Biochemist: The site on this cupin from a Bacillota bacterium mixes exposed hydrophobic side chains and glycines with acids and lysines. How does an antibody Fv cover the greasy parts while satisfying the charges among them?

The target is: MKKFPEFIRNEKNRVPDAPEGMEGFVFDGADGSQVVLWENSSGGSVGLHSHDYWEYCYVLDGVYEGIVDGKPVTLGPGDECVIPPGVPHEGKHSANYRALDIFGGQRVKR

The starting Fv is: VH: EVKLLESGPGLVQPSQTLSLTCTVSGFSLEPYPVSWVRQPPGKGLEWIAAIYTTGEKEYNSALKSRLSINRDTSKSQVFLKMNSLQTEDTAIYFCTRYSGEGYSVYWGPGTMVTVSS VL: DIQMTQSPPSLSASLGDKVTITCQASQDIKIFLAWYQQKPGKAPRQLIRYPDEQILGTPSRFSGSGSGRDFSFSISNVASEDIASYYCLQEGEPYTFGAGTKLEIK

Backbone model:
């Protein structure tokens, strides 16, 4: 599995309490946004949820298969997805999954 | 508990326009996707239209030219209109909605629409 | 629209039997398929999603499998309360149902 460069994998930026097999590194924007870079060694799922800010997802490795607003979405390397505020979404990610998530709000509390 | 209830005219004549309302009640402040599904007597289920959280709409391709779906989120209602009714449009019409939990889908009890002169 | 070919159109089973229903999609739909049960005179209810994931409250004797274009749904240990019609649904744009399978107990 590819890993992000060491300067990204800084321990003080690690997402706390991530599910087993998932690692994330969070970076706060001056505008209150967040970027999270995910390294997920095992396959997993994210249950149906929504939030009051935008989300942008860009897949680097692996596959995401999910339902966004009741519609199927499949993302492989180089694919992107934009999720508006309030839109319900859920899905599964493959093993060896790396992705970039950008949130228009504070997804990770630290 | 979220509940769905369809309401409609019951009996309509050919060439008229069908107007159906799906009323959503219960604990949910967020608009979730709502779909309409119909079932002619003794036949299978046919998905016909949806309106998504974003307001985007989708229609069964064979029926698209006759269909319109809209909503009023302040009243928790979704509306379906179908123009140029024919006897083949006789069916039970259901509305369905995503649950937020367990991937469940809520269904209304359906409303019978009979198209007859 | 994606066409779903569901087989068989009807089944007759004895109590305790295992029965299997299949759906074939006209194109690759990956994992985006669900199975519904409709008892006579009732609204449908979802039993299985992501072809093999049971909805909360679905009895364990109901199972599903498949991906891509070929999908199966099975009932092990058929009970009298399983008398219903069963439908596959592909969750694409737009959604489309299979024609249904009517299960009867002999």
């Amino acid at each position: 599995m590819k890993k992000f460069p060491e300067f990204i994998r800084n321990e003080k930026n690690r997402v706390p309490d991530a599910p087993e097999g998932m690692e994330g590194f969070v970076f706060d924007g001056a505008d209150g946004s967040q970027v999270v870079l995910w390294e997920n060694s095992s396959g997993g799922s994210v249950g149906l949820h929504s939030h009051d800010y935008w989300e942008y997802c860009y897949v680097l490795d692996g596959v995401y298969e999910g339902i966004v607003d009741g519609k199927p979405v499949t993302l492989g390397p180089g694919d992107e997805c934009v999720i508006p505020p309030g839109v319900p979404h859920e899905g599964k990610h493959s093993a060896n999954y790396r992705a970039l998530d950008i949130f228009g709000g504070q997804r990770v509390k630290r | 508990e979220v509940k769905l209830l369809e309401s409609g005219p019951g009996l309509v004549q050919p060439s008229q326009t069908l107007s159906l309302t799906c009323t959503v009640s219960g604990f949910s402040l967020e608009p979730y996707p709502v779909s309409w599904v119909r079932q002619p007597p003794g036949k299978g289920l046919e998905w016909i239209a949806a309106i998504y959280t974003t307001g985007e709409k989708e229609y069964n391709s064979a029926l698209k030219s006759r269909l319109s779906i809209n909503r009023d989120t302040s009243k928790s209602q979704v509306f379906l209109k179908m123009n140029s009714l024919q006897t083949e449009d006789t069916a039970i019409y259901f509305c369905t909605r995503y649950s937020g939990e367990g991937y469940s889908v809520y269904w209304g009890p359906g409303t019978m629409v009979t198209v007859s002169s | 629209d994606i066409q779903m070919t569901q087989s068989p159109p009807s089944l007759s089973a004895s109590l305790g039997d295992k029965v299997t229903i299949t759906c074939q999609a006209s194109q690759d739909i990956k994992i985006f398929l669900a199975w519904y049960q409709q008892k006579p005179g009732k609204a449908p209810r979802q039993l299985i999603r992501y072809p093999d994931e049971q909805i909360l409250g679905t009895p364990s004797r109901f199972s599903g499998s498949g991906s891509g274009r070929d999908f199966s749904f099975s009932i092990s240990n058929v009970a009298s309360e399983d008398i219903a019609s069963y439908y596959c649904l592909q969750e694409g744009e737009p959604y489309t149902f299979g024609a249904g399978t009517k299960l009867e107990i002999k």

I use H: and L: for the heavy and light chains, each numbered sequentially, and no prefix for target residues.

Structural biologist: All the structures and outcomes here are computed, with no experimental check. Initially, H:Tyr98, L:Phe32 and L:Tyr50 surround Ile67 on a target strand, while CDR-H2 meets the loop bearing Asp69. Salt bridges join H:Glu56 to Lys71, L:Arg49 to Glu90 and L:Glu53 to Lys92. Each variant is compared with the reference, the best design so far.

Biochemist: What does H:p.Tyr98Arg do?

Structural biologist: It is predicted to destabilize the complex severely. The CDR-H3 tyrosine lies against Ile67 and Gly70, and with arginine the Fv cannot be placed reliably. A flexible, charged chain is probably a poor cover for that surface.

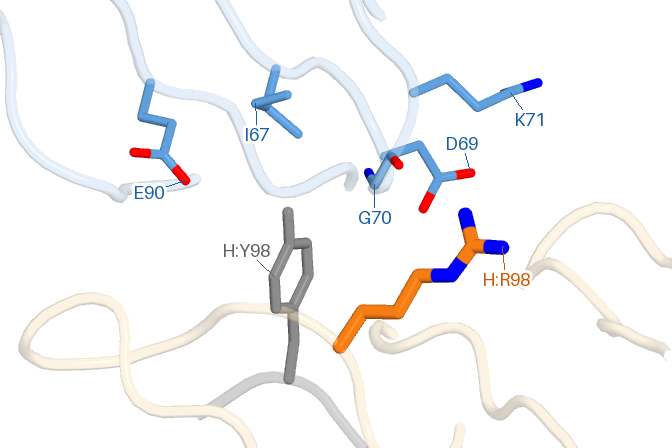
H:p.Tyr98Arg laid onto the earlier pose near Ile67, Gly70 and Glu90, with the old side chain gray, the new one orange and target residues blue. Dashes in these pictures mark polar contacts in a single prediction; the text counts only contacts that most of the models share.

Biochemist: And H:p.Thr53Val, in CDR-H2?

Structural biologist: That comes out ahead in the prediction and becomes the reference. Valine gives up threonine's side-chain hydrogen bond to Asp69, but keeps the backbone bond and the contacts with Asp69 and Pro88, and adds Val87. Neighboring H:Thr54 now hydrogen-bonds to Asp69, while H:Glu30 loses its bond to Ser50. A methyl seems to suit this hydrophobic spot better than a hydroxyl.

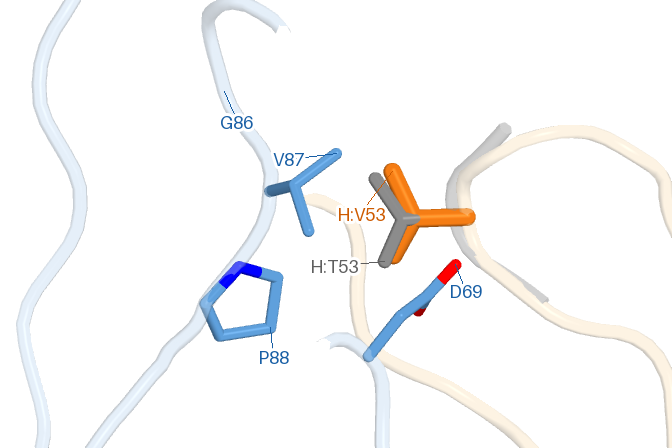
H:p.Thr53Val beside Asp69, Val87 and Pro88.

Biochemist: How about H:p.Tyr98Phe?

Structural biologist: Predicted binding diminishes sharply. In this reference the tyrosine touches Leu48 and Ile67 and hydrogen-bonds to Glu90, whereas phenylalanine yields no dependable arrangement. Only the hydroxyl is missing, so a ring alone appears insufficient.

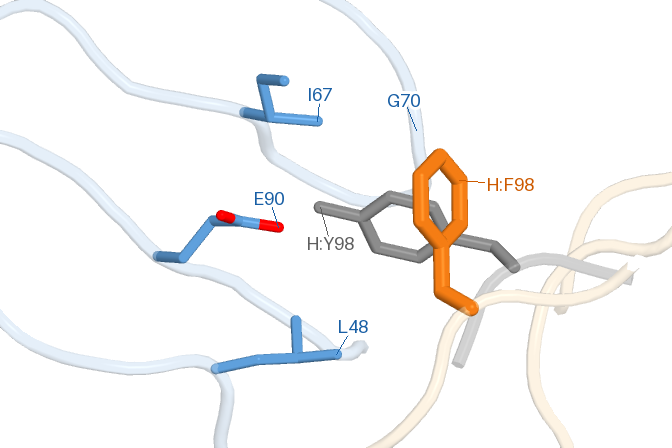
H:p.Tyr98Phe with Leu48, Ile67 and Glu90.

Biochemist: What about H:p.Val53Arg + H:p.Ser99Leu + H:p.Tyr103Leu + L:p.Lys30Asn?

Structural biologist: The variant comes out far behind in the prediction, and its docking is uncertain. In the reference, H:Val53 fits against Asp69, Val87 and Pro88, and L:Lys30 rests on Thr74, while the CDR-H3 residues only graze the area around Leu48. Arginine might crowd the valine's niche, but no replacement can be blamed individually.

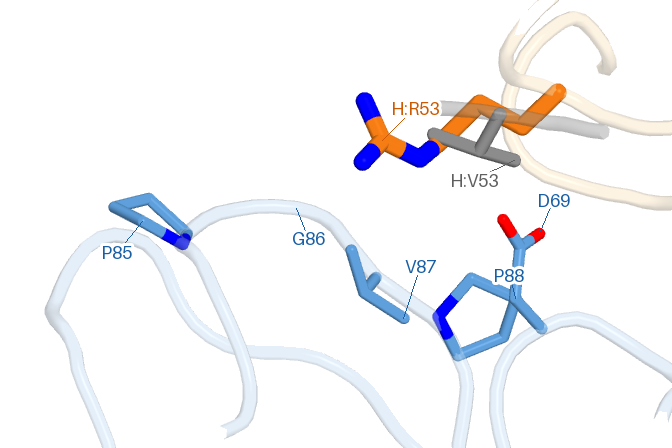
H:p.Val53Arg near Asp69, Val87 and Pro88.

Biochemist: What happens with L:p.Phe32Ser?

Structural biologist: A large destabilization is predicted. This CDR-L1 ring spans Glu65, Gly66, Ile67 and Pro72, and serine leaves no trustworthy model of the complex. Glycine exposes a flat stretch of backbone that a ring can cover and a small polar side chain presumably cannot.

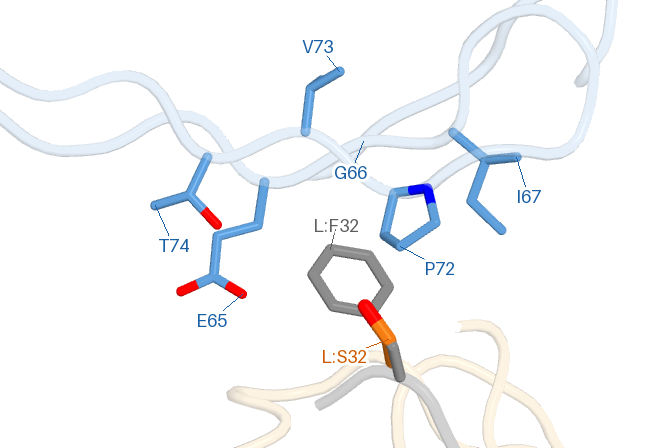
L:p.Phe32Ser facing Glu65, Gly66, Ile67 and Pro72.

Biochemist: And L:p.Tyr50Lys, in CDR-L2?

Structural biologist: It falls far behind in the prediction. Tyrosine lies against Ile67 and Lys92. Lysine keeps both contacts, adding a salt bridge to Glu90 and a backbone hydrogen bond with Lys92, which also pairs with L:Asp52. Those gains don't explain the result; perhaps they cannot repay the loss of a rigid ring over Ile67.

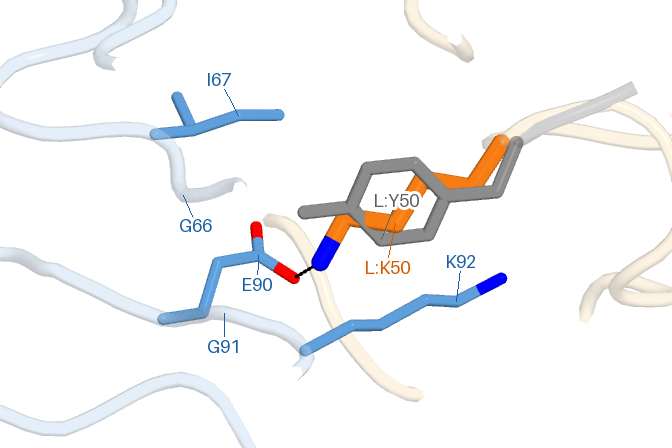
L:p.Tyr50Lys among Ile67, Glu90 and Lys92.

Biochemist: What does L:p.Lys30Arg give?

Structural biologist: It is predicted to boost binding, and the reference now carries it alongside H:Val53. Lysine simply rests on Thr74; arginine does that and forms a salt bridge with Glu65, plausibly through its longer reach and broad guanidinium group. Elsewhere H:Tyr32 picks up Leu48, while H:Tyr98 loses its Leu48 contact and its bond to Glu90.

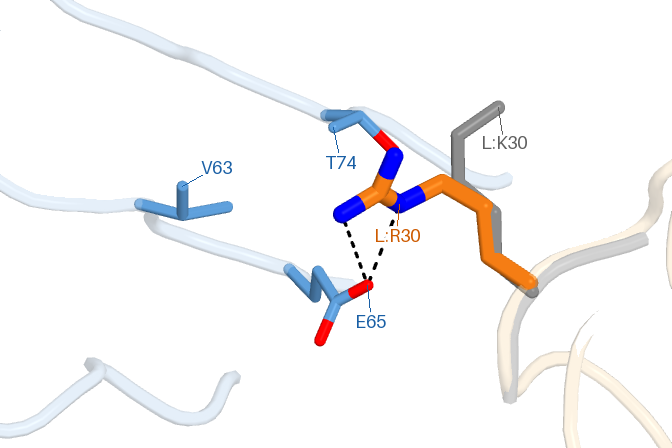
L:p.Lys30Arg beside Glu65 and Thr74.

Biochemist: How does L:p.Phe32Thr fare?

Structural biologist: It is predicted to destabilize the complex greatly, and its orientation on the target is unresolved. Threonine offers a methyl more than serine, but that is probably still far too little to replace a ring stretching from Glu65 to Pro72.

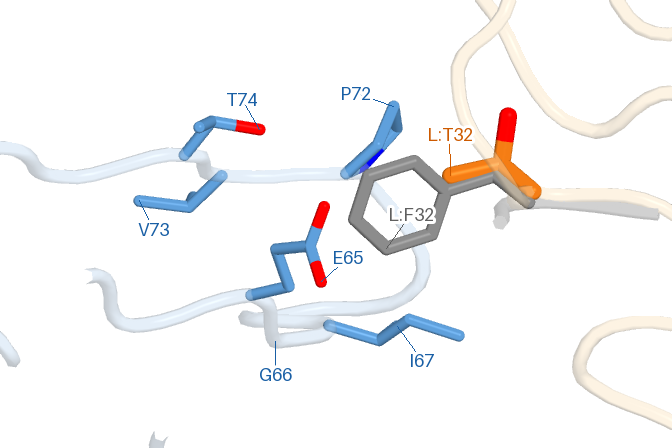
L:p.Phe32Thr laid onto the earlier pose, by Gly66, Ile67 and Pro72.

Biochemist: And H:p.Tyr98Arg on the present reference?

Structural biologist: Again it comes out far behind in the prediction. This time there is an interpretable structure: arginine touches Leu48 and pairs with Glu90, abandoning the tyrosine's contacts with Ile67 and Gly70. H:Tyr52 gains Gly70, but H:Val53 loses Val87 and L:Glu93 loses Lys71. The new salt bridge apparently cannot make up for the lost packing.

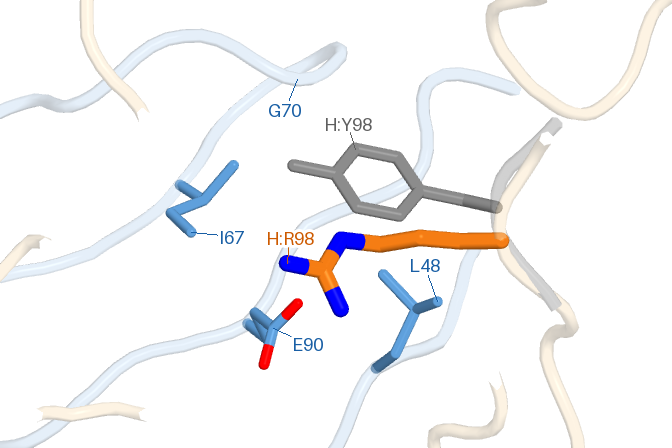
H:p.Tyr98Arg with Leu48, Ile67, Gly70 and Glu90.

Biochemist: What about the reversion H:p.Val53Thr?

Structural biologist: It is predicted to diminish binding substantially. Threonine regains its side-chain bond to Asp69 but loses Val87. H:Thr54 loses its backbone and side-chain bonds to Asp69, and H:Tyr103 slips off Gly47. This mirrors the forward replacement, suggesting that valine both covers Val87 and helps seat its neighbor.

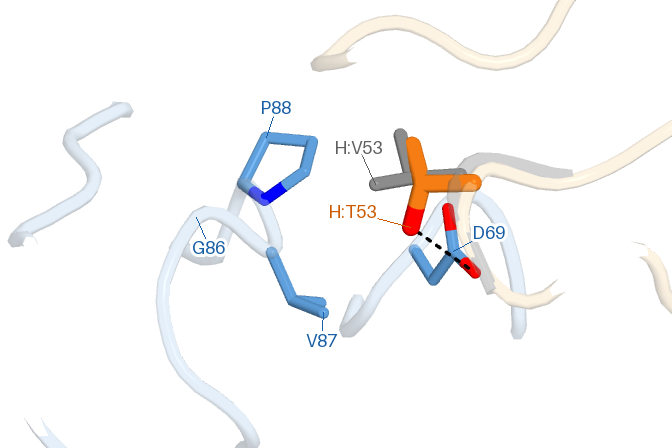
H:p.Val53Thr next to Asp69, Val87 and Pro88.

Biochemist: What comes of H:p.Tyr98His?

Structural biologist: The prediction puts it far behind, without a credible placement. Histidine is aromatic and can hydrogen-bond, but it is shorter and more polar than the tyrosine covering Ile67 and Gly70. Together with phenylalanine and arginine, it suggests that this position needs both the large ring and its hydroxyl, even though the modelled bond to Glu90 comes and goes.

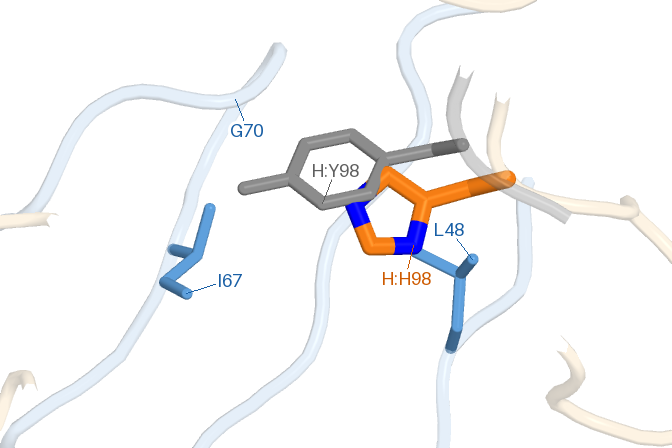
H:p.Tyr98His near Leu48, Ile67 and Gly70.

Biochemist: And H:p.Thr54Gly?

Structural biologist: Predicted binding diminishes. Glycine keeps the backbone hydrogen bond to Asp69 but cannot make the side-chain one. H:Tyr98 loses Gly70 as H:Tyr52 gains it, and L:Tyr50 and L:Glu53 settle against Glu90 and Lys92, respectively. Either the missing side chain or a floppier CDR-H2 could be responsible.

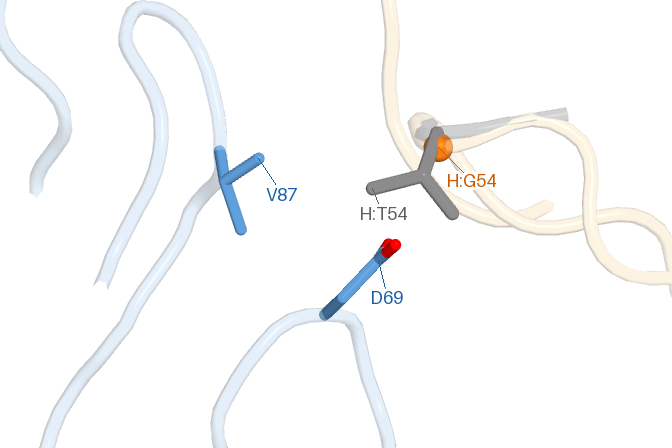
H:p.Thr54Gly beside Asp69 and Val87.

Biochemist: What about H:p.Thr54Ile?

Structural biologist: It comes out about level in the prediction, so the reference keeps threonine. Isoleucine also retains only the backbone bond to Asp69, which makes the hydroxyl look dispensable. Threonine and isoleucine are both beta-branched, so glycine's cost more likely reflects lost bulk or loop restraint.

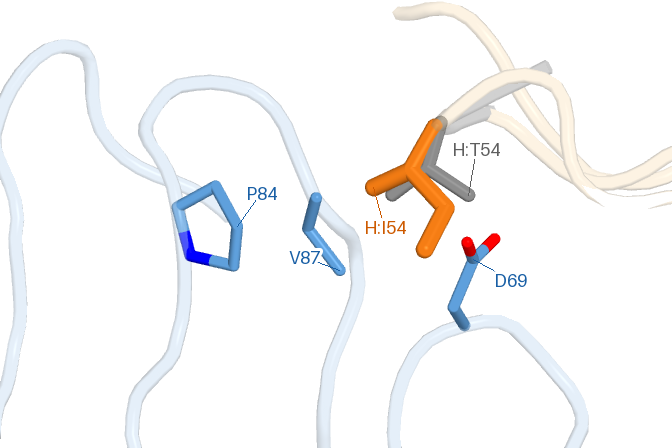
H:p.Thr54Ile with Asp69, Pro84 and Val87.

Biochemist: How about H:p.Tyr52Pro + H:p.Tyr103Ile + L:p.Ile31Met + L:p.Phe32Tyr?

Structural biologist: Together they are predicted to destabilize the complex severely, leaving its geometry in doubt. In the reference, H:Tyr52 meets Asp69 and Lys71, H:Tyr103 meets Gly47 and Glu90, L:Ile31 meets Glu65 and Lys92, and L:Phe32 covers the Gly66 patch. Proline could distort CDR-H2, but the effects are inseparable, so L:Tyr32 alone remains an open question.

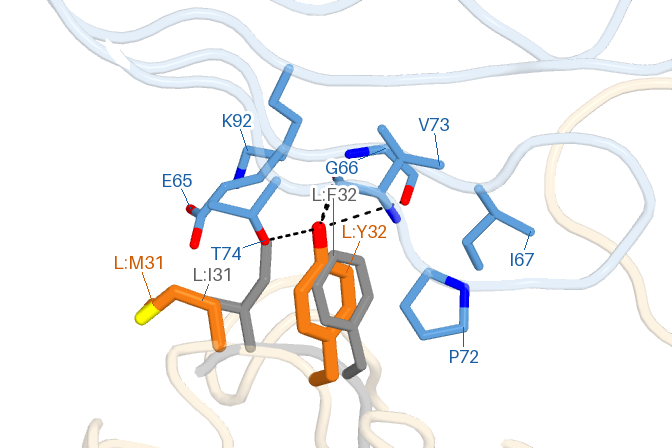
L:p.Phe32Tyr and L:p.Ile31Met near Glu65, Ile67, Pro72 and Lys92.

Biochemist: And H:p.Tyr103Arg by itself?

Structural biologist: It comes out behind in the prediction. Tyrosine leans on Gly47 and Glu90, whereas arginine finds no lasting partner on the target, despite the nearby acid. H:Tyr98 recovers Leu48 and its bond to Glu90, apparently without compensating for the lost ring.

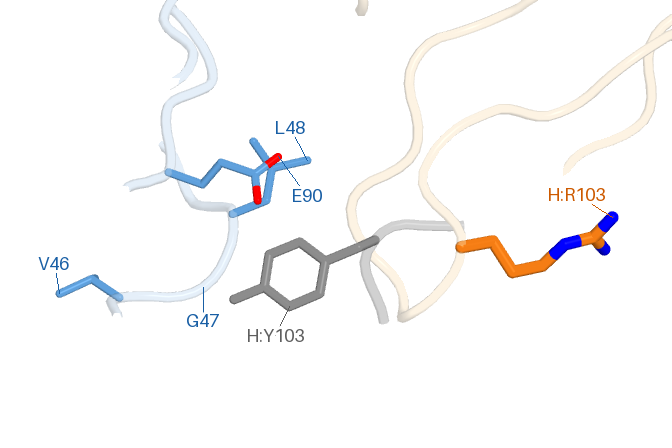
H:p.Tyr103Arg near Gly47, Leu48 and Glu90.

Biochemist: What does L:p.Arg49Ser do, in the framework?

Structural biologist: It is predicted to diminish binding greatly. Arginine forms a salt bridge with Glu90, and serine makes no persistent target contact. H:Tyr103 also loses Gly47, though H:Tyr52 gains Gly70 and L:Tyr50 gains Glu90. The likely cost is leaving an acid at the interface without its countercharge.

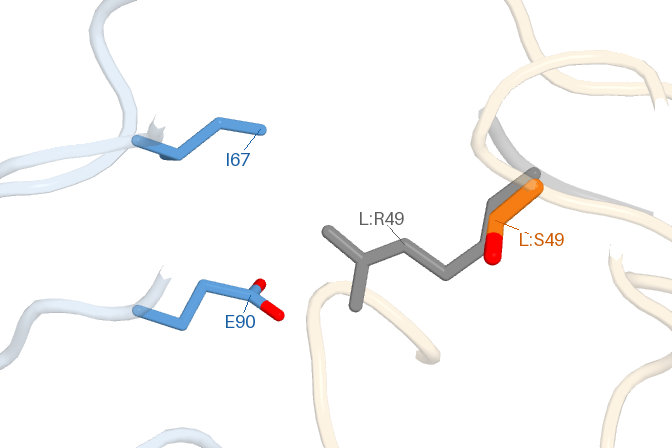
L:p.Arg49Ser with Ile67 and Glu90.

Biochemist: What about H:p.Leu29Val + H:p.Ser99Glu + H:p.Glu101Ser + L:p.Glu91Leu?

Structural biologist: The set is predicted to stabilize the complex and becomes the reference. Direct contacts change little: H:29 stays off the target, H:99 still grazes Leu48, H:Ser101 newly brushes Glu90, and L:91 still skims Ile67 and Pro72. H:Glu30 regains its hydrogen bond to Ser50 and H:Tyr98 its bond to Glu90, while H:Tyr103 loses Gly47. Removing acids near Glu90 and hydrophobic Ile67 may help, but no single replacement can take the credit.

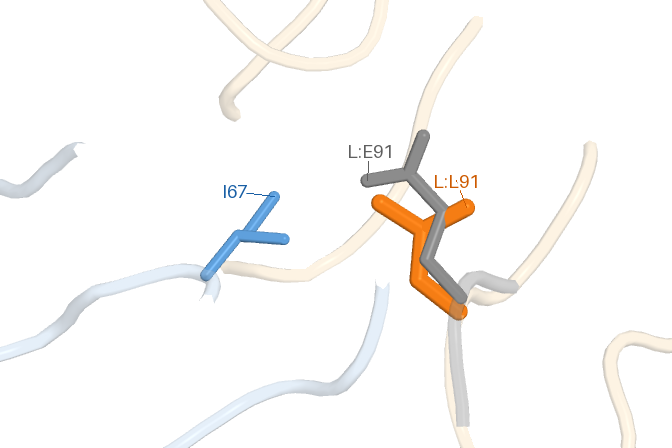
L:p.Glu91Leu beside Ile67.

Biochemist: And H:p.Tyr32Gln + H:p.Tyr52Arg + H:p.Val53His + L:p.Phe32Gly?

Structural biologist: That lands far behind in the prediction, with no reliable docking. It removes the rings of H:Tyr32 from Leu48 and Pro88, H:Tyr52 from Asp69 and Lys71, and L:Phe32 from the Gly66 patch, along with the valine against Val87. So much lost packing is a plausible cause, although each share is unknown.

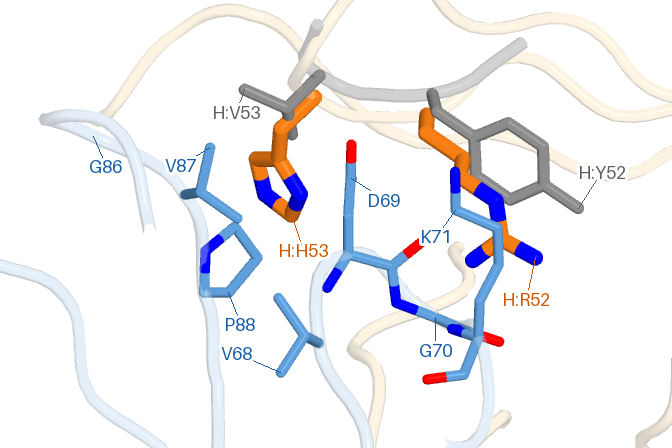
H:p.Val53His and H:p.Tyr52Arg laid onto the earlier pose, near Asp69, Lys71, Val87 and Pro88.

Biochemist: Which design is best overall?

Structural biologist: The one carrying H:p.Leu29Val + H:p.Thr53Val + H:p.Ser99Glu + H:p.Glu101Ser + L:p.Lys30Arg + L:p.Glu91Leu. It comes out far ahead of the start in the prediction, with a confidently modelled interface.

Its sequence is: VH: EVKLLESGPGLVQPSQTLSLTCTVSGFSVEPYPVSWVRQPPGKGLEWIAAIYVTGEKEYNSALKSRLSINRDTSKSQVFLKMNSLQTEDTAIYFCTRYEGSGYSVYWGPGTMVTVSS VL: DIQMTQSPPSLSASLGDKVTITCQASQDIRIFLAWYQQKPGKAPRQLIRYPDEQILGTPSRFSGSGSGRDFSFSISNVASEDIASYYCLQLGEPYTFGAGTKLEIK

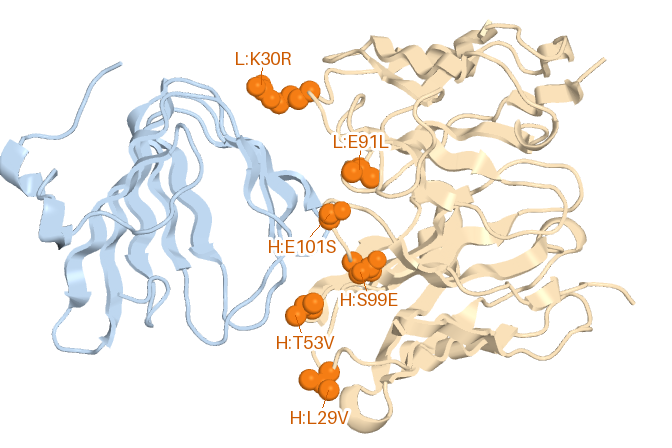
The whole final complex, with the target pale blue, the binder pale orange and side chains that differ from the start as orange spheres.

Biochemist: So what does this target want from a binder?

Structural biologist: The predictions favor aromatic cover around Ile67: tyrosine specifically at H:98, phenylalanine at L:32 over Gly66 and Pro72, and tyrosine at L:50. At the Asp69 loop they favor valine at H:53 against Val87 and Pro88, then a beta-branched residue at H:54, with backbone hydrogen bonds holding the acid. H:Tyr32 and H:Tyr52 flank this region, though neither is tested alone.

Around that core, they favor arginine at L:49 for Glu90 and at L:30 for Glu65, while H:Glu56 and L:Glu53 remain paired with Lys71 and Lys92. They disfavor small polar residues at L:32, glycine at H:54, serine at L:49 and arginine at H:103. Above all, avoid trading a ring on Ile67 for a positive charge: predicted binding falls even when the newcomer forms a salt bridge with Glu90.